# A nanobody against a LAGLIDADG homing endonuclease domain

A charged glutamate sits among leucines on a helical face of the target, a homing endonuclease LAGLIDADG domain-containing protein. All structures and binding outcomes here are computed, and none is measured.

Target sequence: MAYVAGYLDGEGCFVYINSPTIQVASVFPYTLKLFAESFGGKVKKRRPNDGIRKVYYDWRTFGDTSIDIINLTLPYLHEKKQQAELMLLMRKAKKGPERDGMGAQLVAMKKIEYD

Starting nanobody: EVQLVESGGGLVQAGGSLRLSCAASGSTSLIALTGWYRQAPGKQRVVVASITPSNLIYYSNSVKGRFTISRDNAKNTVYLQMNSLKPEDTAVYYCWLQKAGSPDYWGQGTQVTVSS

In silico complex, binder last:
């Protein structure tokens, strides 16, 4: 779990629009495929049609799978620990203004740099 | 295994205050989320407030501004300060926690009754 948490701290994205989502994108698919094998979710190859971006791979999990990964990795997370914790709170909140406010907080956490 | 013991419930007049306590004992490592639920007569158990290890807090809209959740890590205790109580707050209040990789743990519940 410590390796997975370290990877999520560096490369992971915690997103909550309609359901809790973990997303990791990379041009190198090997680790993403290991995560999919270990935890579930799907790895998709993405072929951008803008003439600028490289082909990349995208591992995503949704719903309870994301919550399970958060619960297992939370003791080892550092940089994104509060984002992961906010995802747990959002899962308890009903859809509506309360959860929308938490969503705005989650987005704000992603823009903060501590350098 | 975790055991949760609630205290502080009782009967109070509308506008009054109560402070609930929930002491956790046993294997209290790896707690991911803790807080309070309530169940009014004939209704489903619903979340009231939750707090994370990093002190991020959620309140349901029905209690926001009136209730305050806090914790004392040295005592393994979480509190719910309930101010400006209304008859609609009458319920059994359950302490609750979630550990990584485990089913949720629940206390036995404490009755709060708010009279007009």
């Amino acid at each position: 779990m410590a390796y997975v948490a370290g990877y999520l701290d560096g490369e992971g994205c915690f997103v909550y629009i309609n359901s809790p989502t973990i997303q990791v994108a990379s041009v190198f698919p090997y680790t993403l495929k290991l995560f999919a094998e270990s935890f579930g979710g799907k790895v998709k190859k993405r072929r951008p049609n803008d003439g600028i971006r490289k082909v990349y791979y995208d591992w995503r999990t949704f719903g309870d799978t994301s919550i399970d990964i958060i619960n297992l990795t939370l003791p080892y997370l550092h940089e994104k620990k509060q984002q992961a914790e906010l995802m747990l709170l959002m899962r308890k909140a009903k859809k509506g203004p309360e959860r929308d406010g938490m969503g705005a907080q989650l987005v704000a956490m992603k823009k903060i740099e501590y350098d | 295994e975790v055991q949760l013991v609630e205290s502080g419930g009782g009967l109070v007049q509308a506008g009054g205050s109560l402070r609930l306590s929930c002491a956790a004992s046993g294997s209290t490592s790896l707690i991911a989320l803790t807080g309070w639920y309530r169940q009014a007569p004939g209704k489903q158990r619903v979340v009231v407030a939750s707090i994370t290890p990093s002190n991020l807090i959620y309140y349901s809209n029905s209690v926001k501004g009136r209730f305050t959740i806090s914790r004392d890590n040295a005592k393994n205790t979480v509190y719910l300060q309930m101010n400006s109580l209304k008859p609609e707050d009458t319920a059994v209040y359950y302490c609750w926690l979630q550990k990584a990789g485990s089913p949720d743990y629940w206390g036995q519940g404490t009755q709060v009754t708010v009279s007009s």

Numbering runs sequentially along each chain, without an antibody scheme. That glutamate is the target's Glu85, and it initially hydrogen-bonds with the binder's Thr52 and Ser54 in CDR2. Each mutant carries replacements in the nanobody and is compared with the running best, at first the starting design.

## Around the target's Glu85 and Leu89

What does S54Q+A100Q do in CDR2 and CDR3?

Prediction: The pair is expected to reduce affinity sharply. The binder's Ser54 normally hydrogen-bonds to the target's Glu85 through both side chain and backbone, while Ala100 rests against the target's Asn71. The mutant cannot be placed reliably. Glutamine may be too long at either position.

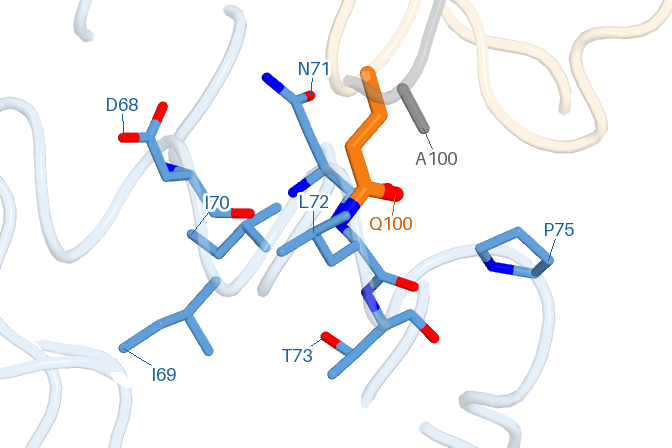
A100Q is laid onto the earlier pose near the target's Asn71 and Pro75, with the old side chain gray, the new one orange and target residues blue. Dashes in these pictures mark polar contacts in a single prediction; the description keeps to bonds found in a majority of the models.

How does T28I fare in CDR1?

Prediction: It scores below the running best. Neither threonine nor isoleucine keeps steady contact with the target, yet the binder's Leu30, Pro53 and Asn61 lose their packing against the target's Pro75, Glu85 and Glu98, respectively. The effect appears indirect, perhaps through loop shape.

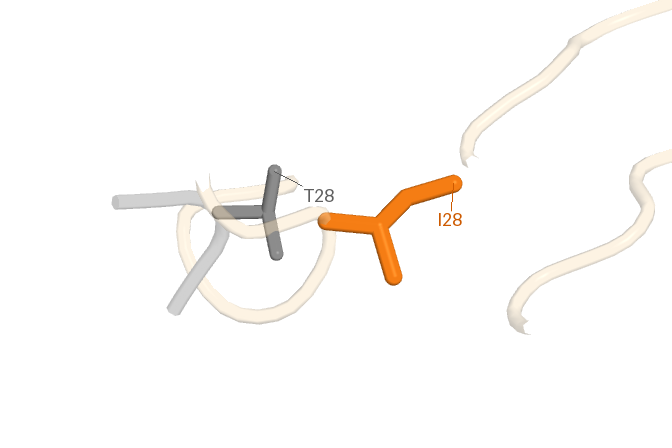
T28I is shown with no target residue close enough to draw.

What follows from A32L+Y58F, in CDR1 and CDR2?

Prediction: The predicted effect is strongly negative, and no dependable pose emerges. The binder's Ala32 only grazes the target, while Tyr58 lies against the target's Leu89, Ala93 and Met102 and hydrogen-bonds to Glu98. Phenylalanine lacks the hydroxyl for that bond, though Leu32 could also be responsible.

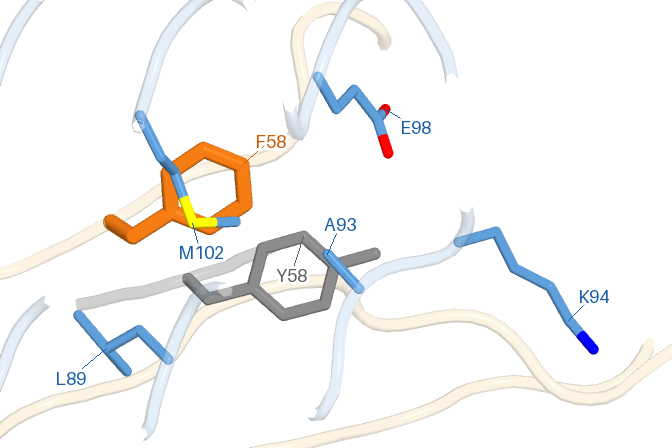
Y58F is shown with the target's Leu89, Ala93, Glu98 and Met102.

What happens with L33A in CDR1?

Prediction: This replacement is predicted to be highly damaging. The binder's Leu33 covers the target's Leu88, Leu89 and Lys92, and with alanine the binding mode becomes uncertain. A methyl group probably buries too little of this oily patch.

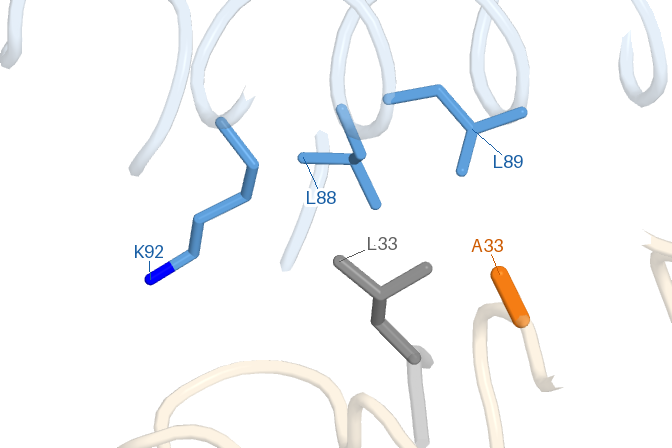
L33A is shown with the target's Leu88, Leu89 and Lys92.

How does P53L affect CDR2?

Prediction: Predicted binding is reduced. Proline sits against the target's Glu85, which leucine merely brushes. The rigid ring may also help shape the loop for its hydrogen bonds.

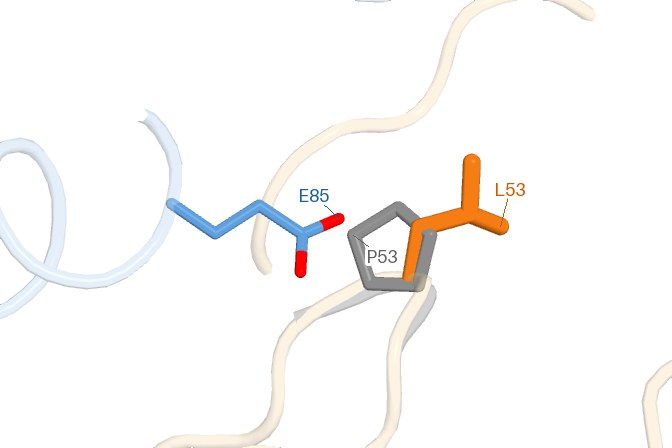
P53L is shown beside the target's Glu85.

## The rim and the target's Leu86 patch

What does G101L do in CDR3?

Prediction: Predicted binding is essentially unchanged. Leucine reaches the target's Leu72 where glycine has no steady partner, but the binder's Pro53 loses its packing against the target's Glu85. These changes may cancel, and the replacement is not kept.

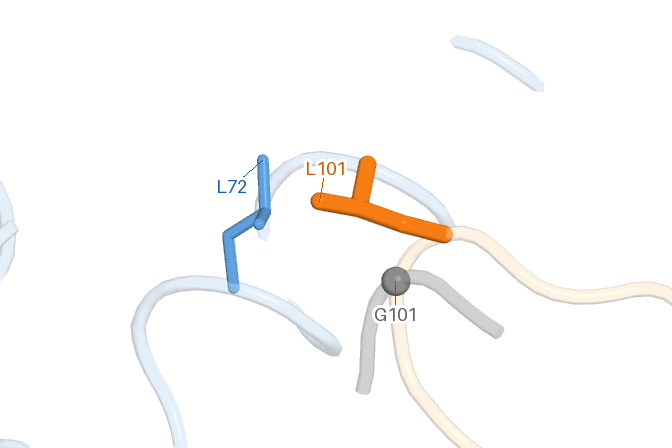
G101L is shown beside the target's Leu72.

How does A32Y+L56V fare across CDR1 and CDR2?

Prediction: The pair is expected to enhance affinity and becomes the running best. The binder's Tyr32 lies against the target's Leu74, which alanine only grazes. Val56 keeps leucine's target partners, Gln82, Leu86 and Met109.

The pose also shifts. The binder's Tyr37, Val47 and Ser50 now meet the target's Lys92, Glu98 and Leu89, respectively. Meanwhile, the binder's Leu30 leaves the target's Pro75, and Asn61 loses its packing and backbone hydrogen bond with the target's Glu98. The new seating may suit the helices better, but neither replacement can be credited alone.

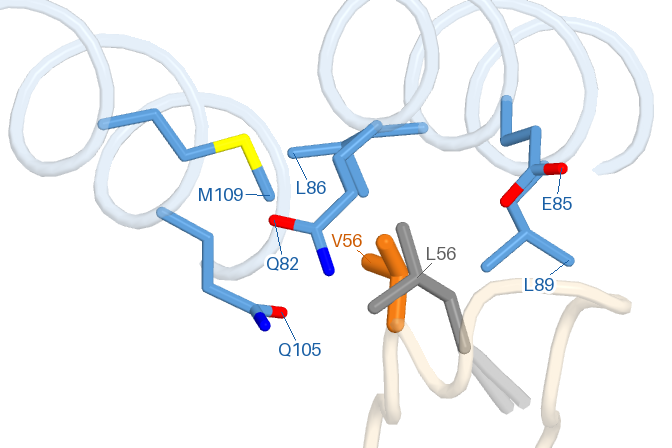
L56V is shown with the target's Gln82, Leu86 and Met109.

What follows from L33P in CDR1?

Prediction: The mutant scores below the running best. Proline meets the target's Leu88 and Leu89 just as leucine does, so the contacts offer no explanation. It may bury less surface or strain the backbone.

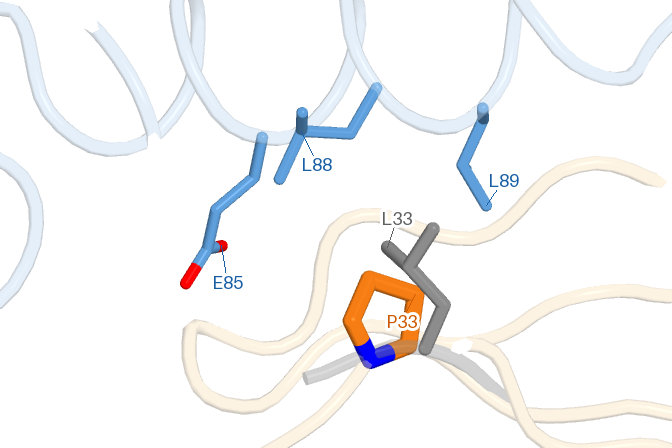
L33P is shown with the target's Glu85, Leu88 and Leu89.

What does S54N+G101V do in CDR2 and CDR3?

Prediction: Predicted binding is greatly reduced, with no trustworthy placement. In the running best, the binder's Ser54 hydrogen-bonds to the target's Glu85 and Gln82, while Gly101 skims the target's Asn71. Both mutants that enlarge Ser54 fare badly, suggesting limited room, but each carries a second replacement.

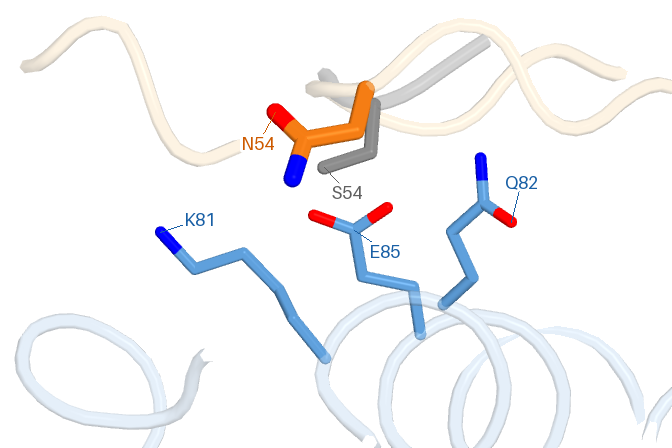
S54N is laid onto the earlier pose near the target's Lys81, Gln82 and Glu85.

How does V56I fare in CDR2?

Prediction: It scores far below the running best. Isoleucine retains the target's Gln82, Leu86 and Met109 as partners. However, the binder's Ser54 loses its backbone hydrogen bond to the target's Gln82, and Tyr37 leaves the target's Lys92. One extra methyl group may be enough to unsettle the shifted pose.

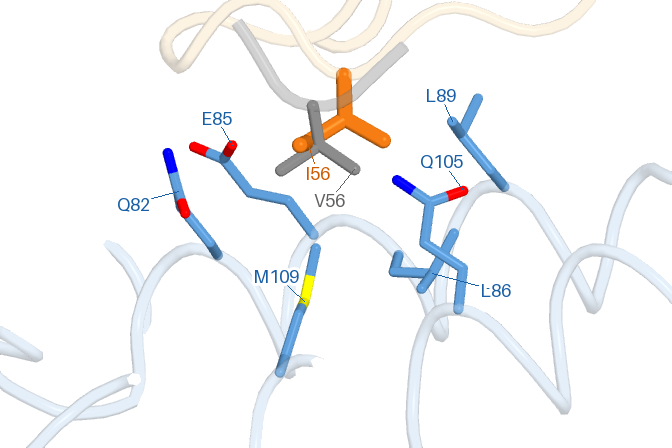
V56I is shown with the target's Gln82, Leu86 and Met109.

## Across the face, from the target's Met102 to Leu74

What happens with Y58N in CDR2?

Prediction: The predicted effect is negative. Tyrosine spans the target's Glu98, Gly101 and Met102, whereas asparagine reaches only Met102. The binder also loses Ile57's backbone hydrogen bond to the target's Gln105 and Tyr37's contact with the target's Lys92. A broad ring seems better suited to covering this helix.

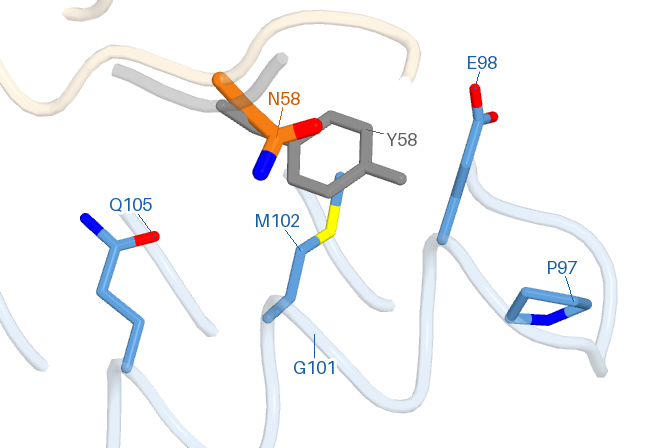
Y58N is shown with the target's Glu98, Gly101, Met102 and Gln105.

What does Y32N do in CDR1?

Prediction: It is expected to reduce affinity. Asparagine keeps contact with the target's Leu74 and adds hydrogen bonds to Asn71, while the binder gains packing at the target's Pro75 and Gln82. But the binder's Val47, Val56 and Ile57 lose their links to the target's Glu98, Leu86 and Gln105, respectively. Exposed hydrogen bonds compete with water and may not repay those losses.

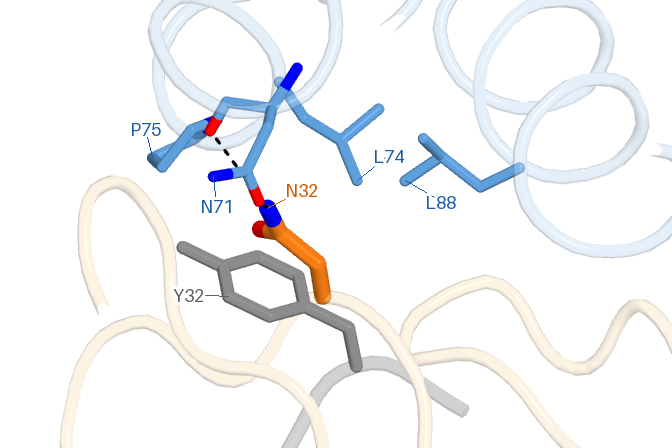
Y32N is shown with the target's Asn71, Leu74 and Pro75.

## The helix bearing the target's Glu85 and Lys92

How does L33F fare in CDR1?

Prediction: It is predicted to be tolerated, with no clear gain, so leucine stays. Phenylalanine covers the target's Leu88 and Leu89 and also reaches Glu85. Together with the alanine and proline results, this suggests a need for a sizeable hydrophobic side chain.

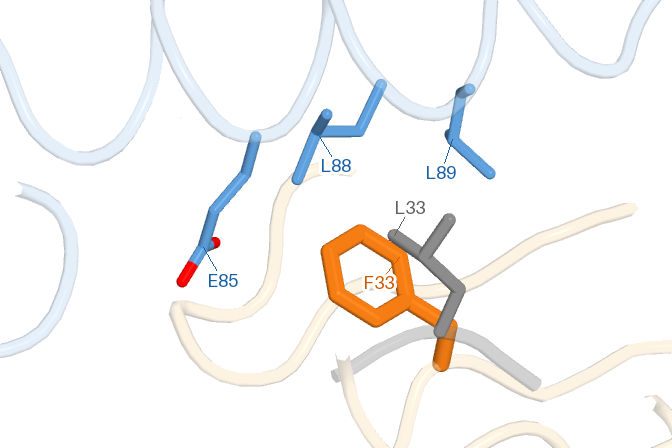
L33F is shown with the target's Glu85, Leu88 and Leu89.

What follows from Q98N in CDR3?

Prediction: It is predicted to be advantageous and joins the running best. Glutamine has no steady partner, but the shorter asparagine settles against the target's Lys92, which the binder's Tyr37 leaves. The binder's Ile31 and Trp96 gain contact with the target's Pro75 and Leu89, respectively. Shortening the amide side chain may let the loop sit closer.

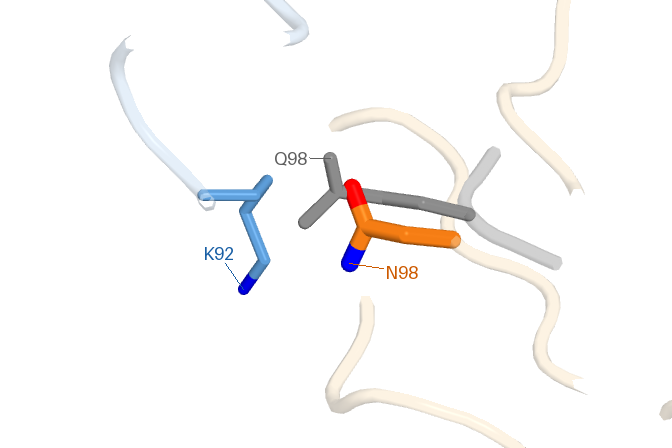
Q98N is shown beside the target's Lys92.

What does L33Y+T52Y do in CDR1 and CDR2?

Prediction: The mutant scores far below the running best, and its pose is unresolved. The binder's Leu33 and Thr52 both adjoin the target's Leu89, and Thr52 hydrogen-bonds to the target's Glu85. Two rings may crowd this spot. Because phenylalanine is tolerated at 33, Tyr52 is the likelier cause, though Tyr33's hydroxyl could matter.

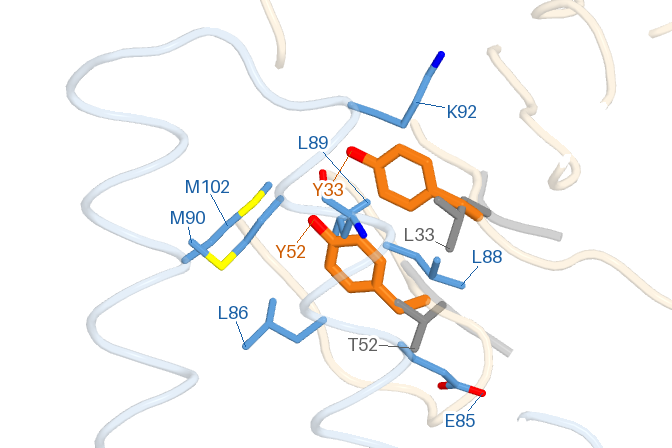
L33Y+T52Y is laid onto the earlier pose near the target's Glu85, Leu88 and Leu89.

How does T52A+Y58I fare in CDR2?

Prediction: Predicted binding is heavily reduced, and no convincing complex forms. Alanine lacks the hydroxyl that Thr52 offers the target's Glu85, and isoleucine lacks the ring that Tyr58 lays over the target's Glu98 and Met102. Either loss could be responsible.

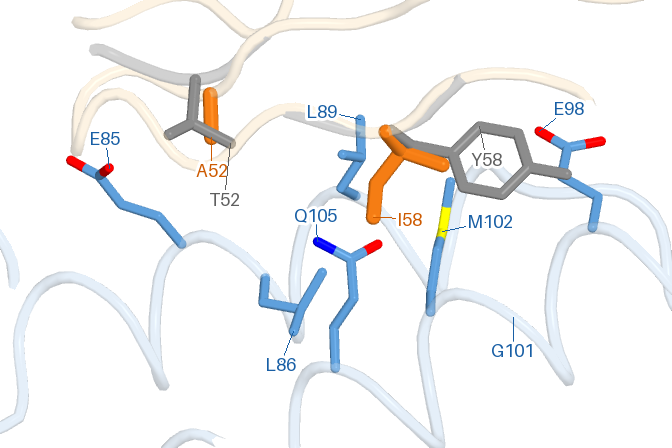
T52A+Y58I is laid onto the earlier pose near the target's Glu85, Leu89, Glu98 and Met102.

## What the target wants from a binder

The overall best carries A32Y+L56V+Q98N. It scores far above the starting design, and its interface is predicted with confidence.

Final nanobody: EVQLVESGGGLVQAGGSLRLSCAASGSTSLIYLTGWYRQAPGKQRVVVASITPSNVIYYSNSVKGRFTISRDNAKNTVYLQMNSLKPEDTAVYYCWLNKAGSPDYWGQGTQVTVSS

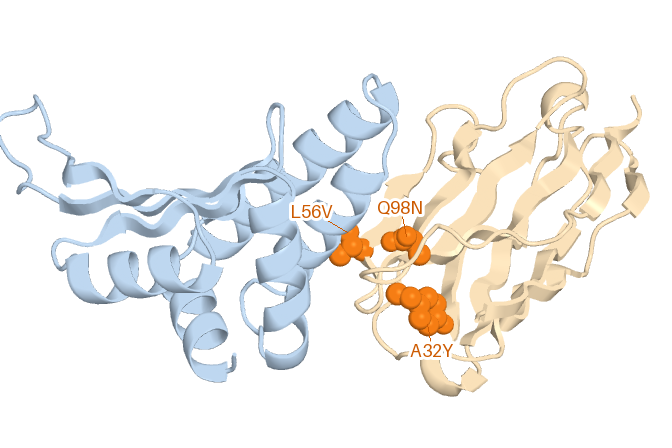
The final complex shows the target in pale blue, the binder in pale orange and the side chains that differ from the start as orange spheres.

The predictions favor small hydroxyl side chains at binder positions 52 and 54, facing the target's Glu85, although both are tested only in double mutants. Between them, proline is preferred to leucine. The target's Leu88 and Leu89 call for leucine or phenylalanine at binder position 33. Valine suits position 56, against the target's Gln82, Leu86 and Met109, and tyrosine suits position 58, over the target's Glu98 and Met102.

The target's Lys92 is met by the binder's Trp96, Asn98 and a salt bridge from Asp104. At binder position 32, tyrosine is favored over asparagine, although it is not a steady contact in the final model.

The predictions argue against alanine or proline at binder position 33, isoleucine at 28 or 56, asparagine at 58, and probably added bulk around the target's Glu85 from positions 52 and 54. An extra contact brings no predicted gain here when the rest of the interface loosens to make it.